A tryptophan on a strand is the landmark of this site on a bacterial carboxypeptidase regulatory-like domain-containing protein. The binder was an antibody Fv.

Target sequence: MQYRIWLLIFTFFIIVSCEKAPETKAIITVNDINGNPVQGATVWLSQNGQISPQGTVSNISDQQITDSQGQTVHIFDLEKVLNIDAQKTQGNDFLSGSDVIKLVKNETVFKTVQIN

Starting Fv: VH: QVQLPESGPRLVKPSETLSLTCSVSGEVDKNVAITWTWIRQHPGKGLEWIGNIQHDGDTNYSPSLKTRLTISIDTSKNQFYLRLNSATAADTAVYYCARAKPERTPSGPYLDTMDVWGQGTTVTVSS VL: DIVMTQSPLSLPVTPGEPASISCRSSQSLLDSYGNNLLDWYLQKPGQSPQLLIYLDSNRYSGVPDRFSGSGSGTYFTLKISRVEAEDVGVYYCMQSIHGRFTFGQGTKVEIK

Predicted starting complex, target first:
Amino acid sequence: MQYRIWLLIFTFFIIVSCEKAPETKAIITVNDINGNPVQGATVWLSQNGQISPQGTVSNISDQQITDSQGQTVHIFDLEKVLNIDAQKTQGNDFLSGSDVIKLVKNETVFKTVQIN
Amino acid sequence: QVQLPESGPRLVKPSETLSLTCSVSGEVDKNVAITWTWIRQHPGKGLEWIGNIQHDGDTNYSPSLKTRLTISIDTSKNQFYLRLNSATAADTAVYYCARAKPERTPSGPYLDTMDVWGQGTTVTVSS
Amino acid sequence: DIVMTQSPLSLPVTPGEPASISCRSSQSLLDSYGNNLLDWYLQKPGQSPQLLIYLDSNRYSGVPDRFSGSGSGTYFTLKISRVEAEDVGVYYCMQSIHGRFTFGQGTKVEIK
Repeated sequence: MQYRIWLLIFTFFIIVSCEKAPETKAIITVNDINGNPVQGATVWLSQNGQISPQGTVSNISDQQITDSQGQTVHIFDLEKVLNIDAQKTQGNDFLSGSDVIKLVKNETVFKTVQIN
Repeated sequence: QVQLPESGPRLVKPSETLSLTCSVSGEVDKNVAITWTWIRQHPGKGLEWIGNIQHDGDTNYSPSLKTRLTISIDTSKNQFYLRLNSATAADTAVYYCARAKPERTPSGPYLDTMDVWGQGTTVTVSS
Repeated sequence: DIVMTQSPLSLPVTPGEPASISCRSSQSLLDSYGNNLLDWYLQKPGQSPQLLIYLDSNRYSGVPDRFSGSGSGTYFTLKISRVEAEDVGVYYCMQSIHGRFTFGQGTKVEIK
């Protein structure tokens, strides 16, 4: 009787403890100068590369297009520091913005970038 | 490799609509914000940008063609289209479609470059 | 729209010699990040145009080292350090700082 109860309790803890670790994730929100979310903007997350005659050349780690809430979702295996670049062409206007994000292992990190 | 074959009637009568299709073949990354572009080249002349359509359907048109020009996209077919109403002999040209793909900058965001072009299709407007 | 003006419009060259093409814009092509949004294209005889140089000075993939771009603001130069027979064709500059792109008139490079 007691042995069966302990087996059930032990089995329950094993099942719960086997859940997948949370993803290492960045959520980027792109806003215009009025603070409104921008759909259809491109977001690049990149690491610093070697310096070239044209300046610092960044290595792209991920690239996404913002959804109807102005957001992109980027999933990584490891912690890292990434440059954020965002761009949208609206009519004849080229709008852009940049920032930096530090990812934390198994956490979601949020960053808002304004384009103008 | 991405390829952009242009297709449509090679002969168009004056006052009719010039209609072309650009078919996108090969590997297309949905996370790259492609701008699909139409360019034309009159006989013995240089390149003329005529318009584009962004991945979200937003369009830009050359001011000289704006009143006659429609560019549209069908993402389910991987095709984009050119319609030029009220064609005249002055619309006789080779028509190119091109992909404007984001390219990295030394210090900022990626900016569009036209890295892939179709082979071009000749359209003649005459009676 | 931004007017792009190339010079010369015709450039006869001797193989092995350098060549230089200039491009002027009616407005500055310098963005707020300090990039010059000027591209160079080559259209070889009977072919579609191909990208050579983007953002003034960056060679596109597979473009030989003999091609170089330089300039700033409203004046830009494409140089070919040692012209080869395969370099013949029409060279175009193009601005991409506005959503409505514009080309220069083209420079025809041909062997003397």

The structures and outcomes are all predictions, with no affinity measurements behind them. Binder residues carry H: or L: for the heavy or light chain, target residues have no prefix, and numbering is sequential along each chain.

In the starting design, H:P102, H:P109 and H:Y110 of CDR-H3 lay against that tryptophan, W44, while H:L111 met F94. CDR-H2 formed a salt bridge from H:D56 to K88, and CDR-L3 hydrogen-bonded to N92. Each candidate was built on and compared with the template, the best design so far.

H:P102->E + H:R104->H + L:S57->P was predicted to be very harmful. H:P102 had rested on W44, H:R104 had grazed V57 and N59, and L:S57 in CDR-L2 had no lasting contact. The candidate could not be placed reliably, so its contacts offered no explanation.

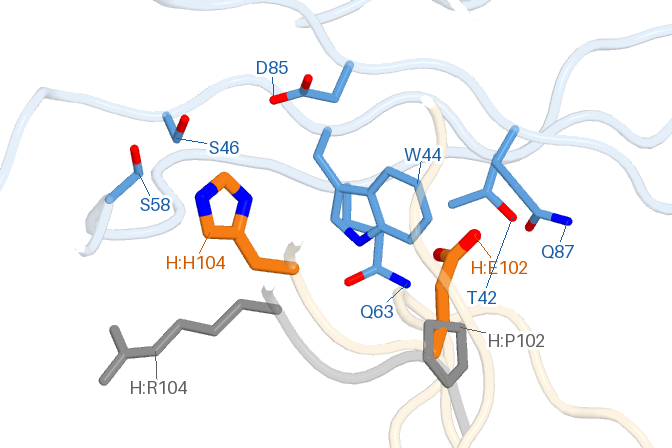
H:P102->E and H:R104->H overlaid on the earlier pose near W44, S58 and Q87, with old side chains gray, new ones orange and target residues blue. In every panel, a dashed line is a polar contact in that particular model; only those that persist from model to model count as bonds in the text.

H:P109->E + L:Y33->F + L:S57->T + L:I97->T came out far behind in the prediction. H:P109 had touched W44 and S96, L:Y33 of CDR-L1 had touched S96, and L:I97 of CDR-L3 had brushed F94. A charge in place of a ring beside W44 may have been costly, but the new pose was too uncertain to tell.

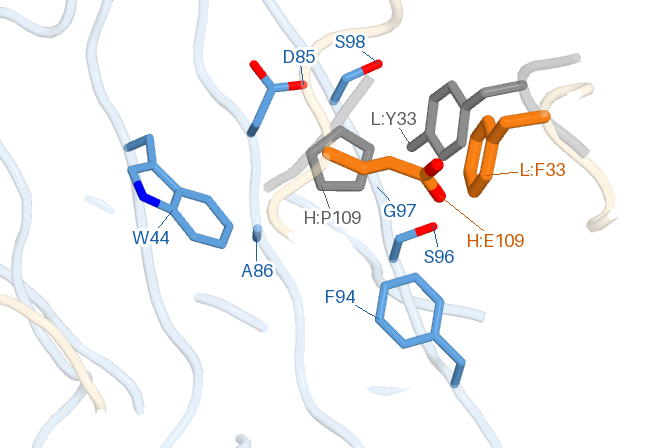
H:P109->E and L:Y33->F overlaid on the earlier pose near W44, F94 and S96.

For H:Y110->S alone, the predicted effect was strongly negative. Serine removed an aromatic ring from W44, and no dependable pose remained. This template apparently relied on that packing.

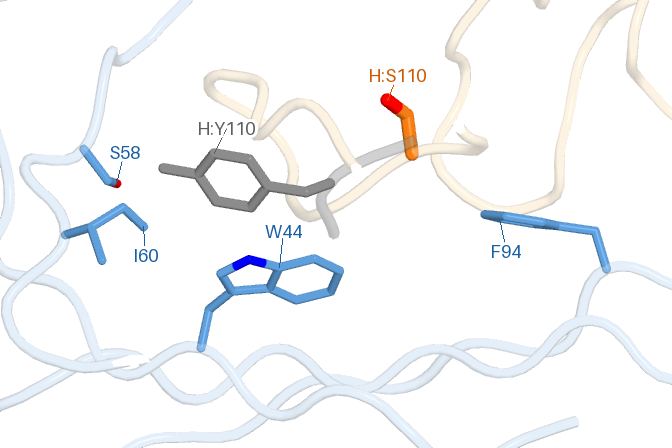
H:Y110->S overlaid on the earlier pose near W44, S58, I60 and F94.

H:P102->S + H:R104->F + H:L111->P + L:D31->N was predicted to be deleterious. It replaced side chains that had packed against W44 and F94, while L:D31 in CDR-L1 had made no persistent contact. With the binding mode unresolved, no single mutation could be blamed.

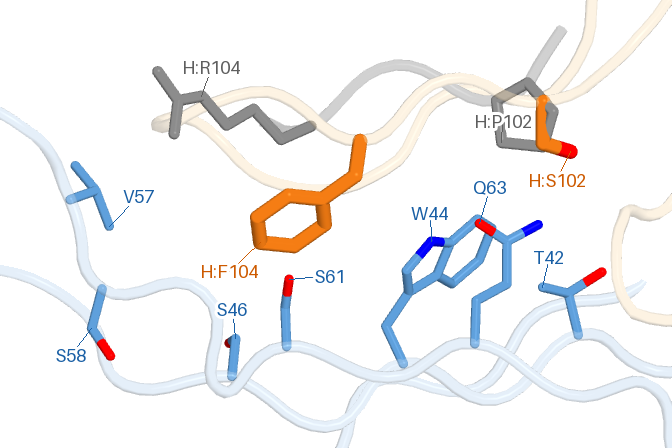
H:R104->F and H:P102->S near T42, W44 and S58.

H:P102->E + H:R104->H + L:D31->N + L:S57->P was predicted to be beneficial and became the template. H:E102 kept the W44 contact and added hydrogen bonds to T42 and Q87. Where arginine had hardly reached the target, H:H104 packed against W44, I60 and D85 and hydrogen-bonded to S58 and D85. Both side chains suit an aromatic patch with a polar rim. H:P106 also gained T56 and S58, while H:A33 lost I65.

Only L:D31->N separated this candidate from the first, so it made the difference in this background, although neither it nor L:P57 held a steady contact. Removing a negative charge may have eased the approach to a surface bearing D85, but the contacts did not establish that.

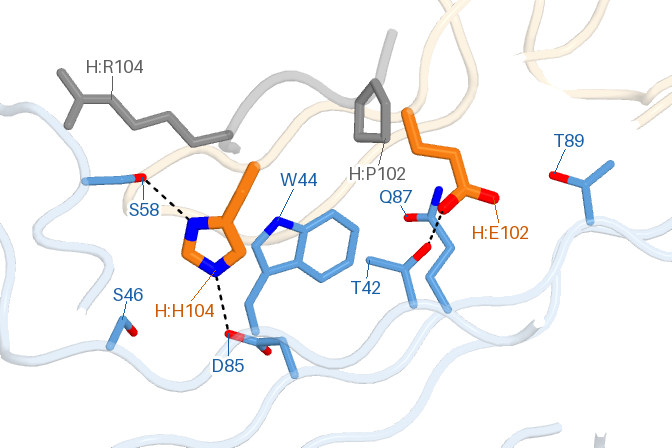
H:R104->H and H:P102->E with T42, W44, S58, D85 and Q87.

H:E103->K + H:P106->S + H:P109->L + H:Y110->Q was predicted to destabilize the complex severely. H:P106 had covered T56, V57 and S58, and H:P109 had covered W44, D85 and Q87. H:E103 had skimmed W44, and the H:Y110 backbone had bonded to Q87. No trustworthy pose emerged, perhaps because losing two prolines loosened the loop.

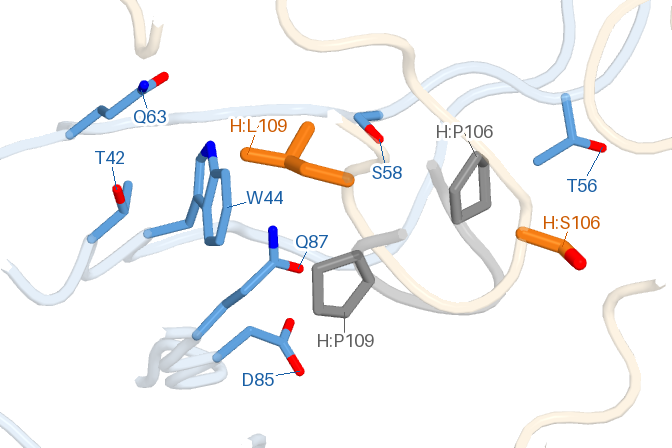
H:P109->L and H:P106->S overlaid on the earlier pose near W44, T56, S58 and D85.

H:S107->R + H:L111->P + H:D112->G came out ahead in the prediction and was carried forward. Proline kept leucine's contact with F94, and the other two positions had no stable contact before or after. The contacts left the gain unexplained, though loop shape or a more positive charge could have contributed. H:L111->P had also appeared in a losing combination, so it was no guarantee alone.

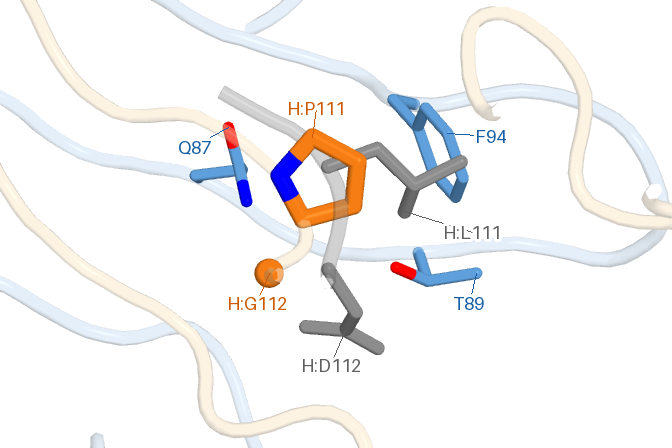
H:L111->P and H:D112->G near Q87, T89 and F94.

The predicted effect of H:K30->R + H:D58->N + H:Y110->R + L:I97->V was negative. In CDR-H2, H:D58 had hydrogen-bonded to the G91 backbone, and asparagine did not, possibly because an amide is a weaker acceptor than a carboxylate. H:R110 gained a backbone bond to Q87, while H:R30 and L:V97 remained marginal at I65 and F94. CDR-L3 lost part of its hold on N92, and L:Y33 lost a bond to S98.

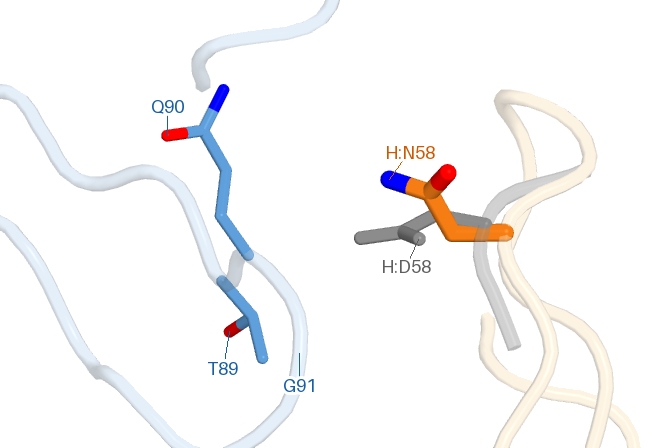
H:D58->N beside T89, Q90 and G91.

H:Y110->S, now on the updated template, was predicted to be helpful and was kept. The tyrosine had by then left W44 and only grazed Q87. With serine, the backbone bonded to Q87, H:P106 gained G49 and I51, and H:R107 reached I51. The mutation that had been so costly at the start was probably useful here because H:E102 and H:H104 now covered W44, leaving the tyrosine as spare bulk.

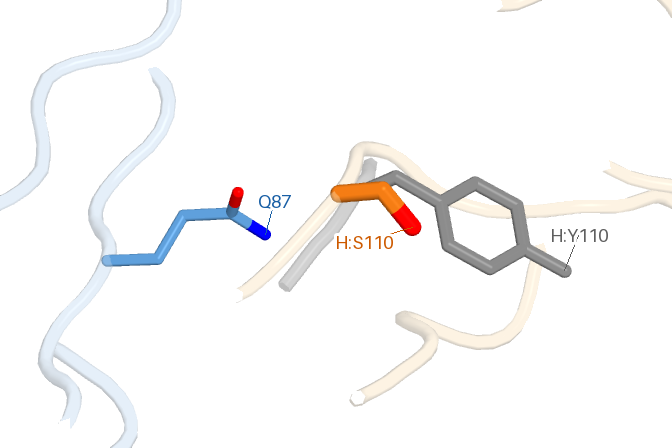
H:Y110->S beside Q87.

H:T105->I + H:P109->A + H:S110->G + H:P111->G was predicted to be highly deleterious. The pose shifted, and H:I105 met P53 in place of threonine's backbone bond to S58. H:A109 gave up W44, D85 and Q87, H:G110 lost the Q87 bond, and H:G111 left F94. H:H104 also lost its backbone bond to S58. Stripping three consecutive side chains likely made the loop too flexible.

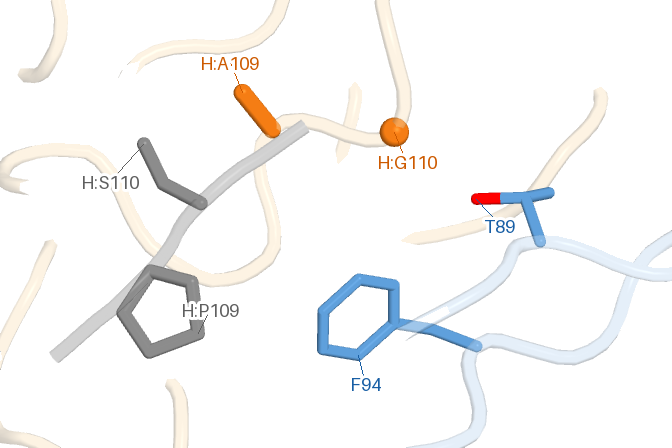
H:P109->A and H:S110->G near T89 and F94, with the old binder overlaid on the new pose.

H:P109->G + L:L37->D + L:H98->K was predicted to stabilize the complex and gave the next template. Glycine traded proline's packing for glancing contacts with W44, Q87 and F94. L:D37 stayed off the target, and L:K98 lay against N92 as histidine had. Elsewhere, L:N31 gained F94, L:S32 replaced L:Y33 in bonding to S96, and H:T105 gained T56, although H:H104 stopped packing on D85 and L:P57 left G55. Glycine may have made room for CDR-L1, but its share of the benefit was not isolated.

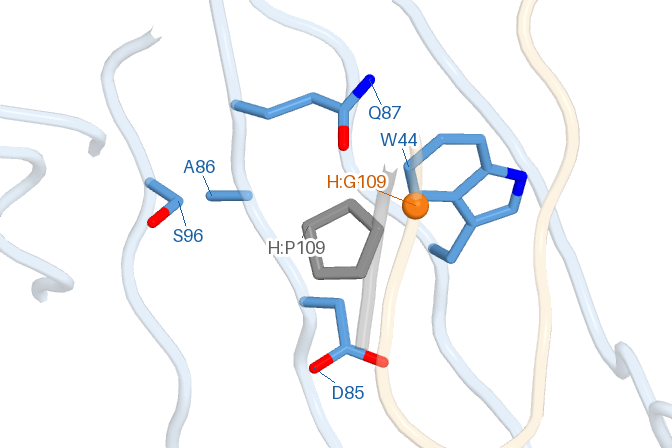
H:P109->G near W44, D85, Q87 and S96.

H:N60->Y + H:P106->H + H:G109->H + L:I97->Y fell far behind in the prediction. H:Y60 preserved the G91 contacts and H:H109 added a bond to Q87, while L:Y97 lost a faint touch on F94. Where H:P106 had nestled among G49, I51, T56, V57 and S58, histidine only brushed T56 and V57, suggesting that a compact ring fitted better. The bonds from H:Q54 to T89, H:D58 to G91 and the H:H104 backbone to S58 also disappeared.

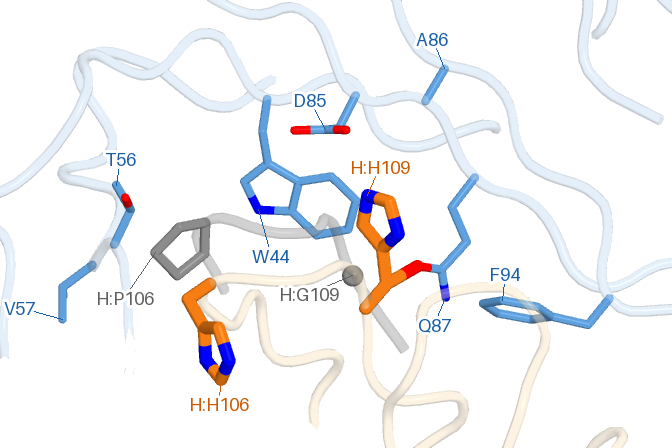
H:P106->H and H:G109->H near W44, T56, V57 and Q87.

H:N31->R + H:E102->I + L:I97->V was predicted to be harmful. In CDR-H1, arginine kept the backbone bond to Q63 and exchanged Q64 packing for a salt bridge with D62. Isoleucine still touched W44 but could not hydrogen-bond to T42 or Q87. L:V97 no longer reached F94, and the backbone bonds from L:G99 and L:R100 to N92 were lost. The new salt bridge apparently could not offset these losses.

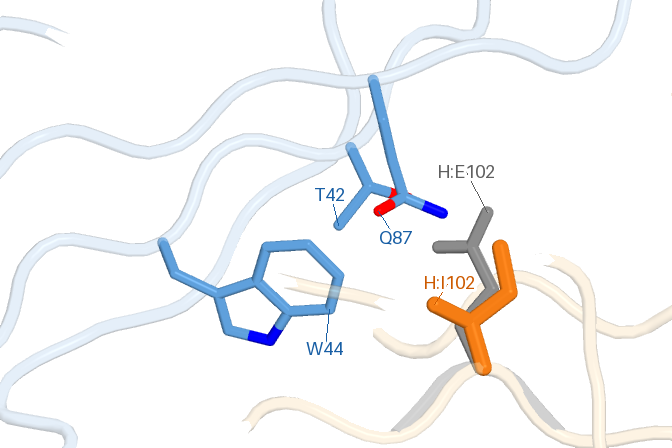
H:E102->I with T42, W44 and Q87.

For H:P111->L + L:N58->W + L:K98->F, the predicted effect was sharply negative. Leucine kept F94 and added T89, and phenylalanine stayed against N92. L:N58 in CDR-L2 had bonded to both the backbone and side chain of T56, whereas tryptophan merely lay against Q54, G55 and V57. H:T105 lost T56 and S58, and L:G99 lost a backbone bond to N92. Added bulk and new bonds elsewhere, to N92 and G97, seemed a poor exchange.

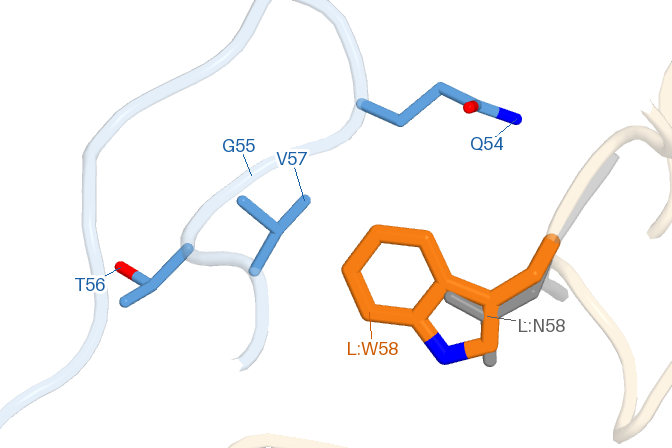
L:N58->W beside Q54, G55, T56 and V57.

The best design was the template that emerged from H:P109->G + L:L37->D + L:H98->K. It came out far ahead of the start in the prediction, with a confidently modelled interface.

Final Fv: VH: QVQLPESGPRLVKPSETLSLTCSVSGEVDKNVAITWTWIRQHPGKGLEWIGNIQHDGDTNYSPSLKTRLTISIDTSKNQFYLRLNSATAADTAVYYCARAKEEHTPRGGSPGTMDVWGQGTTVTVSS VL: DIVMTQSPLSLPVTPGEPASISCRSSQSLLNSYGNNDLDWYLQKPGQSPQLLIYLDPNRYSGVPDRFSGSGSGTYFTLKISRVEAEDVGVYYCMQSIKGRFTFGQGTKVEIK

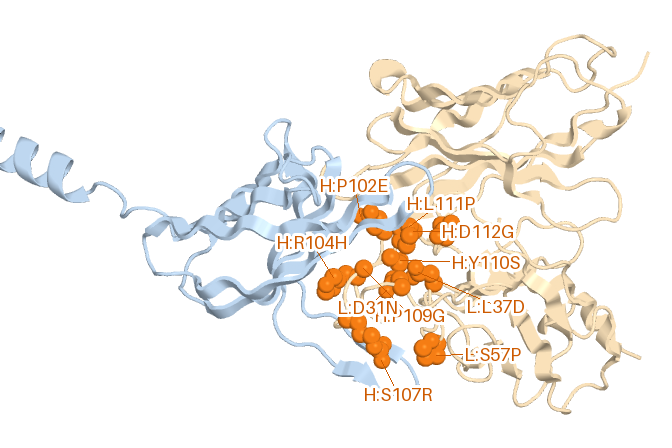
The whole final complex, with the target pale blue, the binder pale orange and side chains that differ from the start as orange spheres.

The predictions favored covering W44 with side chains that also bond to its polar rim: glutamate at H:102 for T42 and Q87, and histidine at H:104 for S58 and D85, accompanied by neutral asparagine at L:31. The best design kept proline at H:106 against I51 and T56 to S58, and had proline at H:111 against F94. Serine at H:110 was favored only once W44 was otherwise covered, and glycine at H:109 succeeded in a combination that retained its neighbours.

Around this core, the predictions favored keeping acidic H:D56 for K88 and H:D58 for the G91 backbone, small polar L:N58 for T56, and the CDR-L3 backbone bonds to N92. They argued against trading these hydrogen bonds for hydrophobic bulk or removing several CDR-H3 prolines at once, although that evidence came from combined mutations.